# Substitutions in a nanobody directed at FliS

The target is the flagellar secretion chaperone FliS from Bacillales.

Target sequence: MGARTSAAAYQQNAFQTASPGELTLMLYNGCLKFIRLSVNAVEKNDYEAKNINVTKAQKIIRELMVTLRVENETTQQMLQLYDFAYDALVRANINNDVNALEEAASIITDFRDTWKEVIMIDRKQRHGSGVNR

Starting nanobody, numbered sequentially along the chain: EVQLVESGGGVVQPGRSLRLSCAASGFTFSRKIMHWVRQAPGKGLEWIGWIFNDRGTNYNPSLKSLVTISRDDSTNTLYLQMNSLRAEDTAIYYCARGIFLGNPSLFDYWGKGTLVTVSS

Folding the sequences together gives this model.
Amino acid sequence: MGARTSAAAYQQNAFQTASPGELTLMLYNGCLKFIRLSVNAVEKNDYEAKNINVTKAQKIIRELMVTLRVENETTQQMLQLYDFAYDALVRANINNDVNALEEAASIITDFRDTWKEVIMIDRKQRHGSGVNR
Amino acid sequence: EVQLVESGGGVVQPGRSLRLSCAASGFTFSRKIMHWVRQAPGKGLEWIGWIFNDRGTNYNPSLKSLVTISRDDSTNTLYLQMNSLRAEDTAIYYCARGIFLGNPSLFDYWGKGTLVTVSS
């Protein structure tokens, strides 16, 4: 029942009980959190903290990319945009470039906001129809 | 208020080139992903490509050799250059803001479109 058990079990249980759409939304929010911390770190010349947080943001984008089932034009577009955001974080990390961090954040924000609409539409269709889909 | 206004459409001969424009207002244009999409008569939407900035562009593979997307952030204008036009390129062309996930209601804004007719 150590600290790892309590914190990790909570996060693991949340992932297991969240819908696939809600899990994706959590990843977008986590990525944006780490990008924000990276911006703060660059502004304070704390390059160790910047590298740690950029790396965490990159891992989230990598997770989004490897779990994406690329089967049509839409998912190809998603993969391309994730890849661009990942590359922006690489540039930001190398050059301590706040603008590149903000480029990545803008793309992930657009995904998060769009994904909220996807979840809302799916919930309305299932709830409003009364017919299981 | 966000507005997107396409222009530059019209009747063109096959084999010719055409440049479409999209005037954007009401938001910080330089930090938004912009798309071109088109809809041929009786067909669904076909995604053409997106642009974020000069380093970040991507195209529908079937159209990549025929189109170029660019933007001018100083004039808030998005462009679509189309070359070697064919009859199958006849469509209404739209610019859109946001992420295209195969559902146009997921774009948070898009324009009324501009008609391009490729006819001999």

All structures and effects on binding described here are computed rather than measured.

## I99G

In the binder's CDR3, I99 rests against the target's helical residues D110, F111 and T114. Should the binder carry I99G, its affinity is predicted to fall. The variant has no reliable modelled pose, but glycine removes the whole side chain and probably leaves this patch uncovered. The starting design remains the reference, the best design so far, on which the next variant is built.

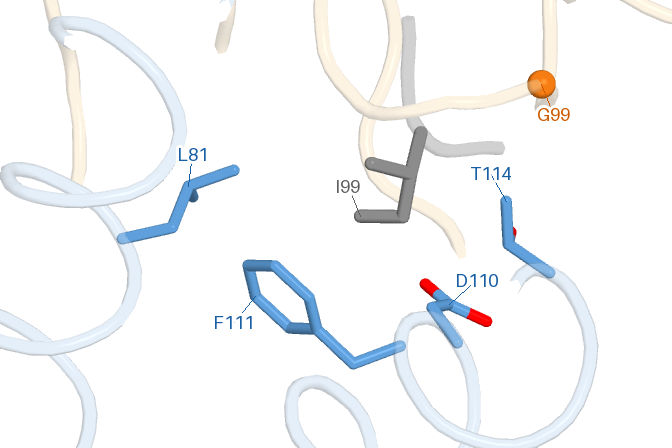
I99G is shown with the old side chain in gray, the new residue in orange, and target residues L81, D110, F111 and T114 in blue. The close-ups each come from a single predicted structure, whose polar contacts are dashed; the text follows the consensus of the predictions, so the two can differ.

## L101M

The binder's L101, also in CDR3, lies against target residues T74, M78, T114 and W115. The L101M variant is predicted to be a stronger binder than the reference. Methionine keeps the contacts with M78, T114 and W115 and exchanges T74 for F111. Its longer, unbranched side chain probably reaches further into this largely hydrophobic patch. L101M is carried forward.

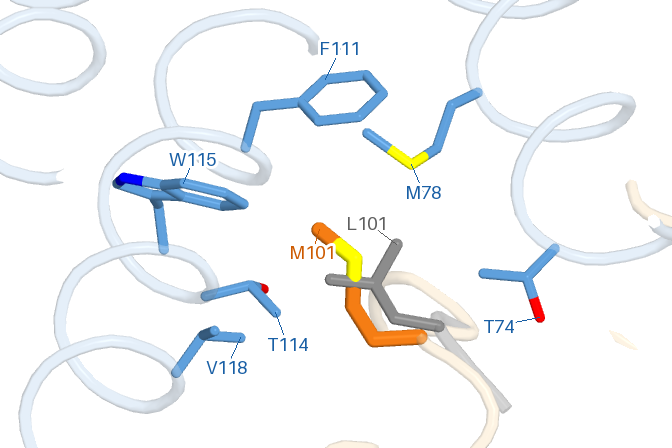
L101M is shown among target residues T74, M78, F111, T114, W115 and V118.

## N53Y

In CDR2, the binder's N53 forms a hydrogen bond with the target's E103. Swap in N53Y and the nanobody ends up a much weaker binder in the prediction. No dependable pose emerges. A bulky ring may be unable to fit where the short amide meets the carboxylate, and N53 stays.

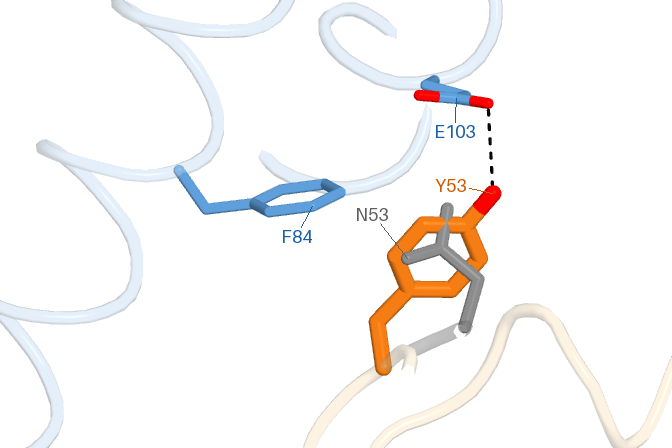
N53Y is shown beside target residues F84 and E103.

## F52R

The binder's neighboring F52 contacts target residues F84, E103, S106 and I107. For the F52R variant, the computed strength of binding shrinks sharply, and its placement on FliS is uncertain. Although arginine could in principle pair with E103, it probably cannot replace a phenyl ring against the nonpolar F84 and I107. The reference keeps F52.

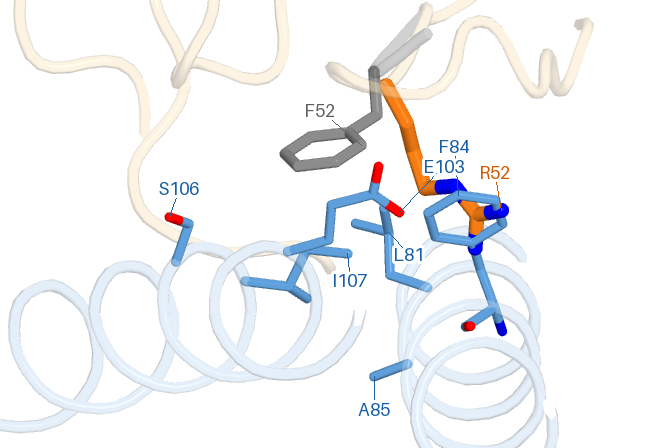
F52R is overlaid on the reference pose, with target residues L81, F84, A85, E103, S106 and I107.

## N58Y

N58, in the binder's CDR2, sits against the target's Q80. With N58Y in place, the target is predicted to be engaged better than by the reference. Tyrosine spreads across target residues Q76, Q77 and Q80. Nearby, the binder's W50 trades a hydrogen bond to Q80 for one to the backbone of Q77 and loses contact with the target's F84.

The gain plausibly comes from laying a broad ring over the glutamines, whose methylene groups and flat amides offer a packing surface, though the adjustment at W50 may contribute. N58Y joins L101M in the reference.

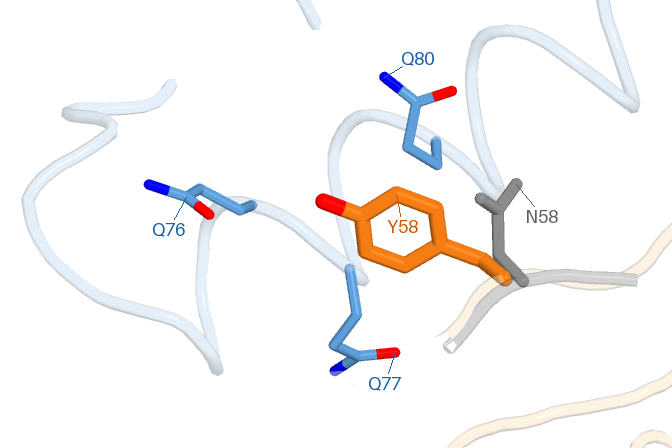
N58Y is shown with target residues Q76, Q77 and Q80.

## I99G on the N58Y+L101M background

In this reference, the binder's I99 still covers target residues D110, F111 and T114. Should this binder carry I99G, its modelled affinity will fall steeply. Again no trustworthy pose is found. The packing added at binder positions 58 and 101 apparently cannot make up for the missing side chain, and I99 is retained.

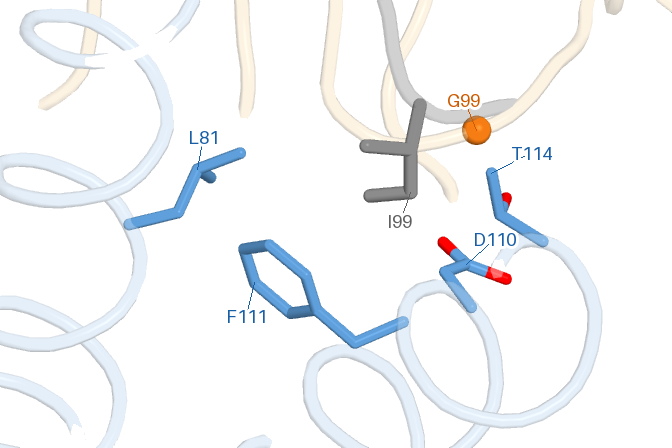
I99G is shown with target residues L81, D110, F111 and T114.

## I33Y

In CDR1, the binder's I33 touches target residues L81, I107 and D110. The I33Y variant is predicted to be a far weaker binder than the reference. Its contacts cannot be assigned with confidence. The space beside L81 and I107 may suit an aliphatic side chain but be too tight for a rigid ring with a polar tip. The substitution is dropped.

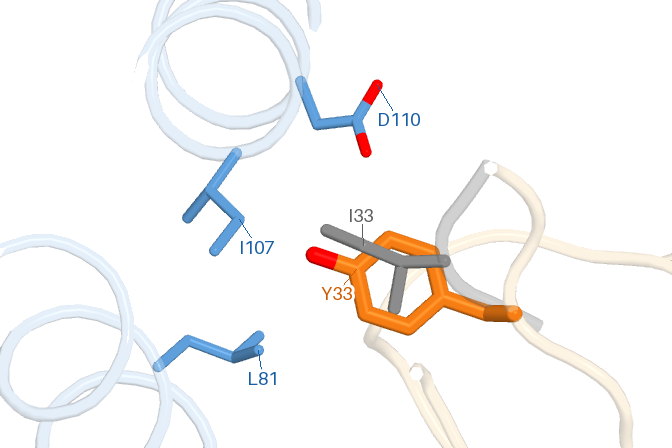
I33Y is shown near target residues L81, I107 and D110.

## F100I

The binder's F100, in CDR3, makes a hydrogen bond through its backbone to the target's Q77. Swap in F100I and the expected result is a much weaker binder, with no well-defined pose. A backbone contact does not by itself explain this dependence on the side chain. Losing the ring, or adding a branch next to the main chain, may alter the shape of the loop. F100 is kept.

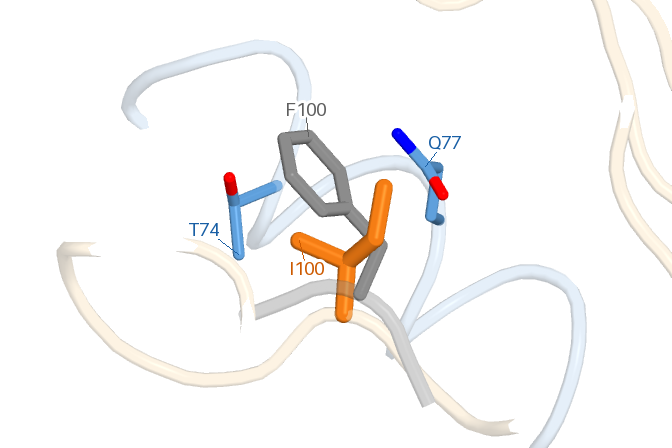
F100I is shown beside target residues T74 and Q77.

## G56E

G56, in the binder's CDR2, only grazes the target's F84. For the G56E variant, the predicted strength of binding shrinks greatly, and the complex cannot be modelled reliably. Glutamate might bring a charge against the aromatic ring, or the turn might need a backbone conformation that glycine adopts more easily. The reference is unchanged.

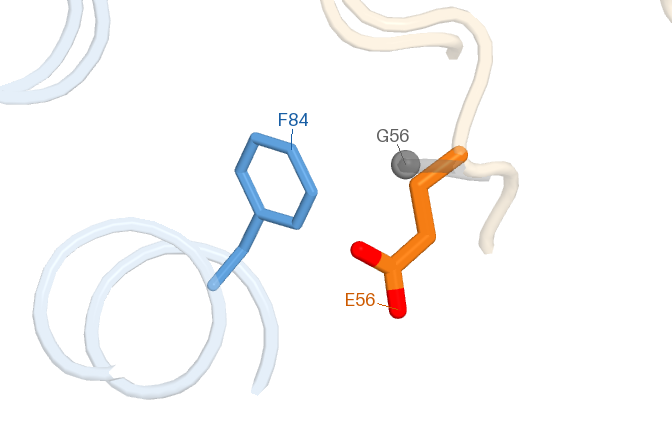
G56E is superimposed on the reference pose, next to target residue F84.

## G102S

In CDR3, the binder's G102 makes only marginal contact with the target's T74. With G102S in place, the modelled engagement of the target is far worse than that of the reference.

Serine does form a hydrogen bond to T74, and the binder's W47 and F100 gain contacts with the target's E73 and T114, respectively. However, binder residues W50 and Y58 stop packing against the target's Q77, and W50 loses its hydrogen bond to that residue's backbone. The local gain seems to come at the cost of a poorer fit elsewhere, so G102 stays.

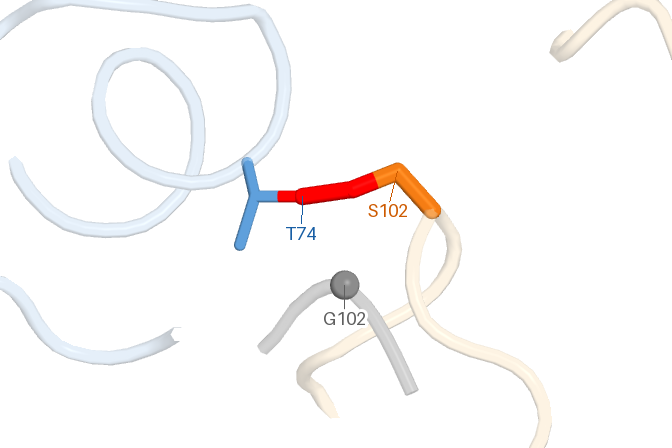
G102S is shown with target residue T74.

## N53I

In the current reference, N53 of the binder's CDR2 only brushes target residues F84 and E103. Should the binder carry N53I, its affinity is expected to drop markedly. The variant yields no convincing pose. Since both tyrosine and isoleucine fare badly, this position probably calls for a small polar group beside E103, or for asparagine's ease in forming turns. N53 is retained.

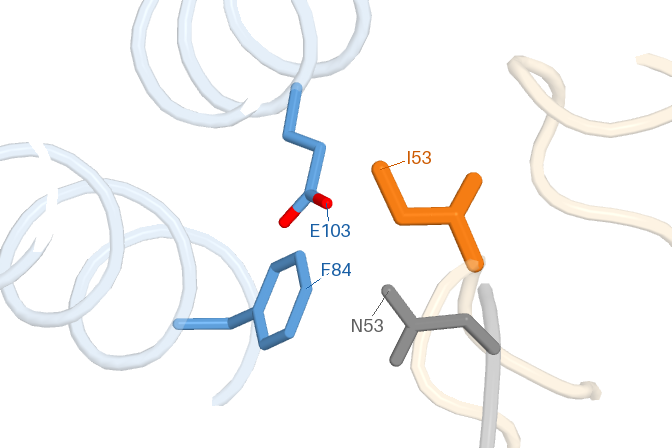
N53I is shown near target residues F84 and E103.

## L106N

Late in CDR3, the binder's L106 leans on target residues E117 and V118. The L106N variant is about the same as the reference in predicted binding. Asparagine makes only glancing contact with the target's T114 and V118, which suggests that the leucine's packing contributes little. With no clear advantage, the substitution is not carried forward.

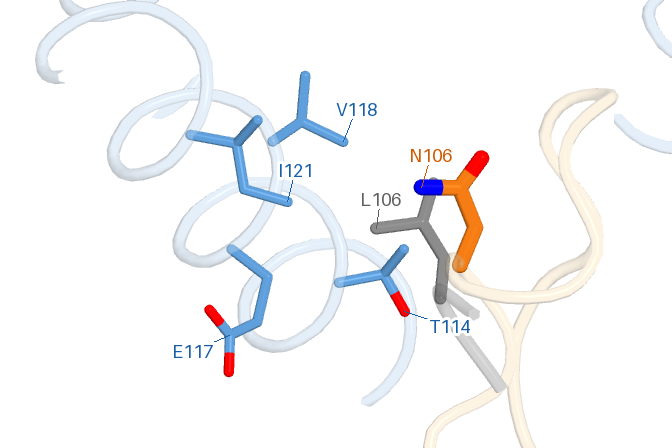
L106N is shown with target residues T114, E117, V118 and I121.

## G102H

The binder's G102 still lies just within reach of the target's T74. Swap in G102H and the nanobody ends up with far weaker computed binding. Histidine itself scarcely meets T74. Elsewhere, the binder's W50 loses its hydrogen bond to the backbone of the target's Q77, and binder residues Y58 and I99 lose their packing against Q77 and the target's T114, respectively. As with serine, adding a side chain appears to shift the binder on its site. Glycine stays.

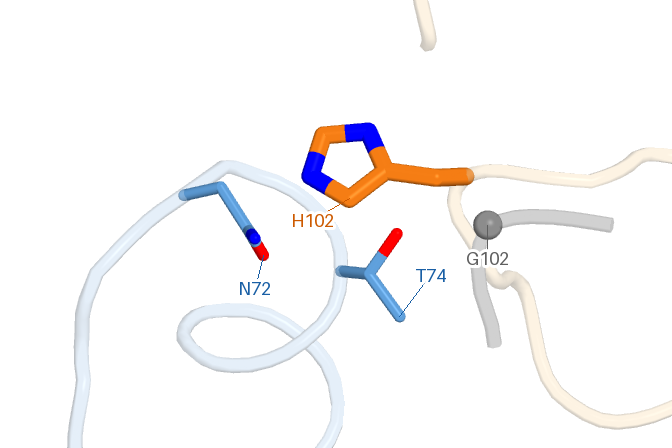
G102H is shown beside target residues N72 and T74.

## I33L

I33, in the binder's CDR1, remains in contact with target residues L81, I107 and D110. For the I33L variant, the predicted strength of binding grows.

Leucine packs only against L81, but the backbone of the binder's R31 gains a hydrogen bond to the target's S106, and the binder's W50 regains contact with the target's F84. Moving the branch point without adding the bulk of tyrosine may let the surrounding residues settle more favorably. The reference becomes I33L+N58Y+L101M.

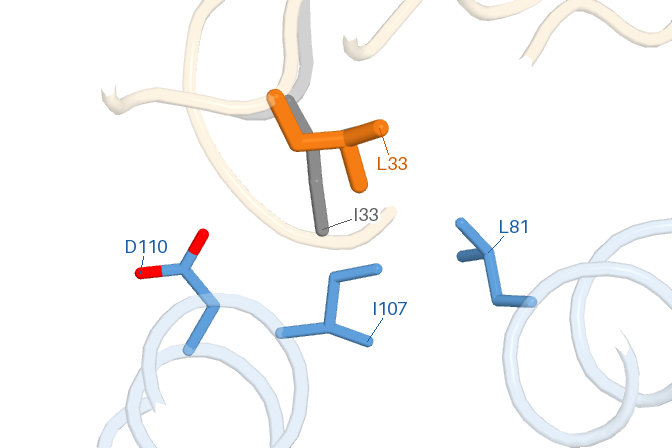
I33L is shown with target residues L81, I107 and D110.

## Y58N

The binder's Y58 spans target residues Q76, Q77 and Q80, and Y58N restores the starting residue at this CDR2 position. With Y58N in place, the target is predicted to be engaged worse than by the reference.

Asparagine contacts only Q80, to which it forms a hydrogen bond. The binder's L33 and H35 gain packing against the target's I107 and Q77, respectively. However, the binder's W50 loses both its packing and its hydrogen bond at Q77, its R31 loses the bond to the target's S106, and its E46 approaches the like-charged E73 of the target. Broad coverage of the glutamines appears to be worth more than the amide's hydrogen bond, and Y58 is kept.

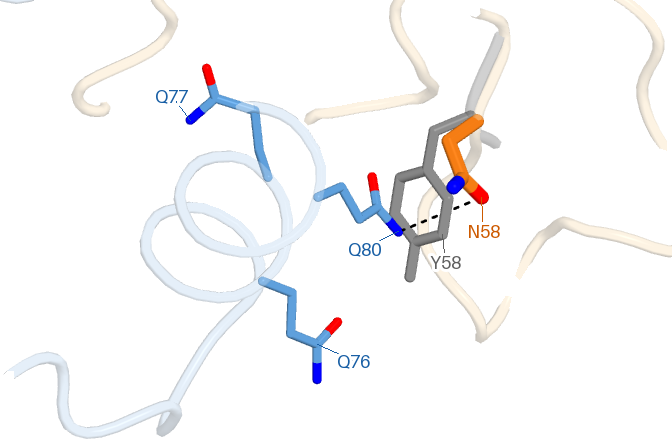
Y58N is shown alongside target residues Q76, Q77 and Q80.

## I99T

In CDR3, the binder's I99 continues to pack against target residues D110, F111 and T114. Should the binder carry I99T, its computed affinity will fall a long way, and no pose can be assigned with confidence. Threonine keeps the branching of isoleucine but is shorter and more polar. Together with the glycine variants, this points to a need for nonpolar bulk, and I99 stays.

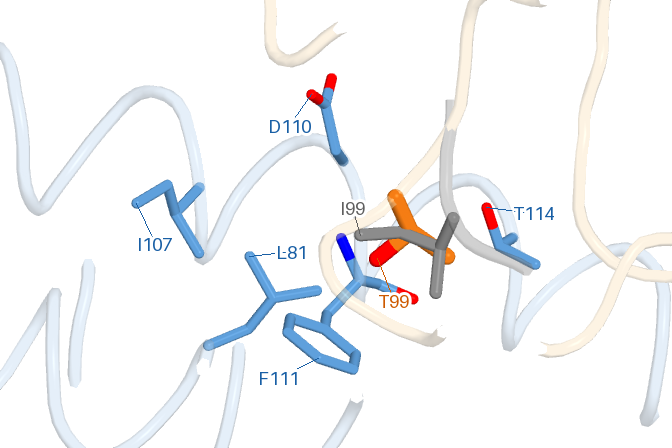
I99T is laid onto the reference pose, with target residues L81, I107, D110, F111 and T114.

## K32V

The binder's K32, in CDR1, forms a salt bridge with the target's D110. The K32V variant is expected to be a much weaker binder than the reference. Valine makes no lasting contact with FliS. The binder's W50 also loses its hydrogen bond to the backbone of the target's Q77, and the binder's R55 no longer packs against the target's R91. Loss of the charge pair is the likeliest cause, and K32 is retained.

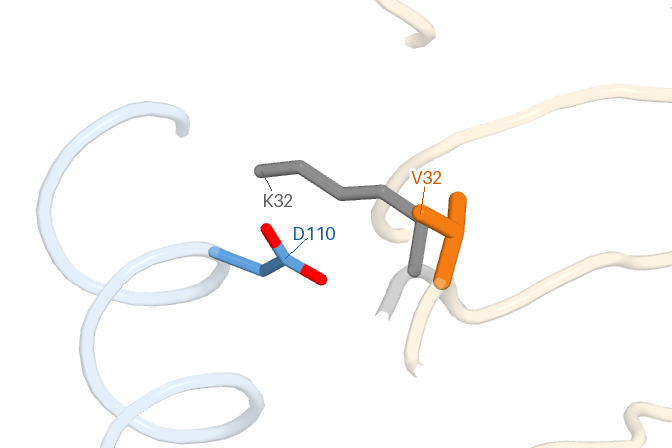
K32V is shown with target residue D110.

## T57K

T57, in the binder's CDR2, has no persistent contact with the target. Swap in T57K and the nanobody ends up a stronger binder in the prediction. Lysine has no steady partner on FliS either, so the contacts do not explain the gain. T57K is carried forward.

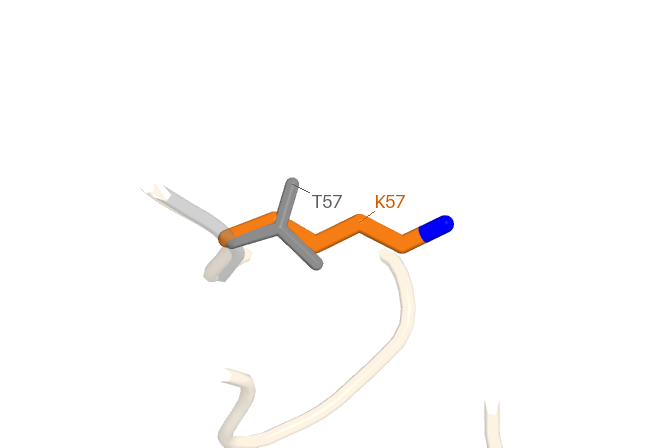
T57K is shown with no target residue close enough to be drawn.

## I33L+T57K+N58Y+L101M

The best design of the series carries I33L+T57K+N58Y+L101M. It is predicted to bind far better than the starting nanobody, and its interface is modelled with confidence.

Final sequence: EVQLVESGGGVVQPGRSLRLSCAASGFTFSRKLMHWVRQAPGKGLEWIGWIFNDRGKYYNPSLKSLVTISRDDSTNTLYLQMNSLRAEDTAIYYCARGIFMGNPSLFDYWGKGTLVTVSS

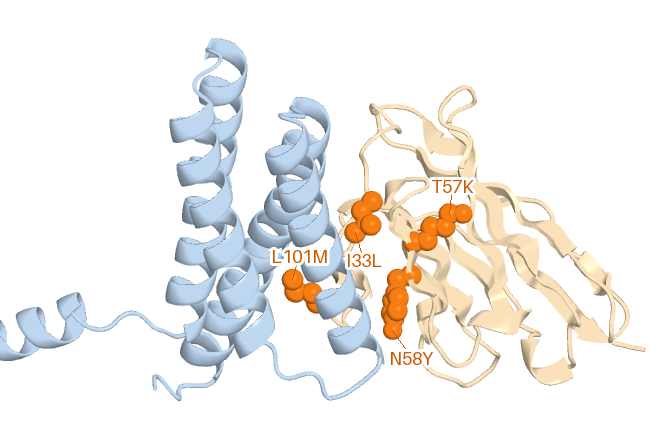
The whole final complex is shown with the target in pale blue, the binder in pale orange, and the side chains that differ from the start as orange spheres.

## What FliS asks of a binder

The predictions favor closely fitted nonpolar side chains against the target's helices. On the binder, these are isoleucine at 99 against F111 and T114 of FliS, methionine at 101 against its M78, F111 and W115, phenylalanine at 52 against its F84 and I107, and leucine at 33 against its L81. The glutamine surface around the target's Q77 and Q80 is well served by the aromatic rings of the binder's Y58 and W50, although W50 itself is never varied.

Among polar binder residues, the predictions favor lysine at 32 to pair with the target's D110 and asparagine at 53 beside the target's E103. They also prefer lysine to threonine at 57, for no evident structural reason, while position 106 accepts either leucine or asparagine.

They disfavor shrinking binder position 99, placing tyrosine at 33 or arginine at 52, and putting large or nonpolar side chains at 53. They also argue for leaving the binder's G56, F100 and G102 alone, perhaps because these residues shape the loops. A new hydrogen bond is not expected to pay if it comes with a looser fit around the target's Q77.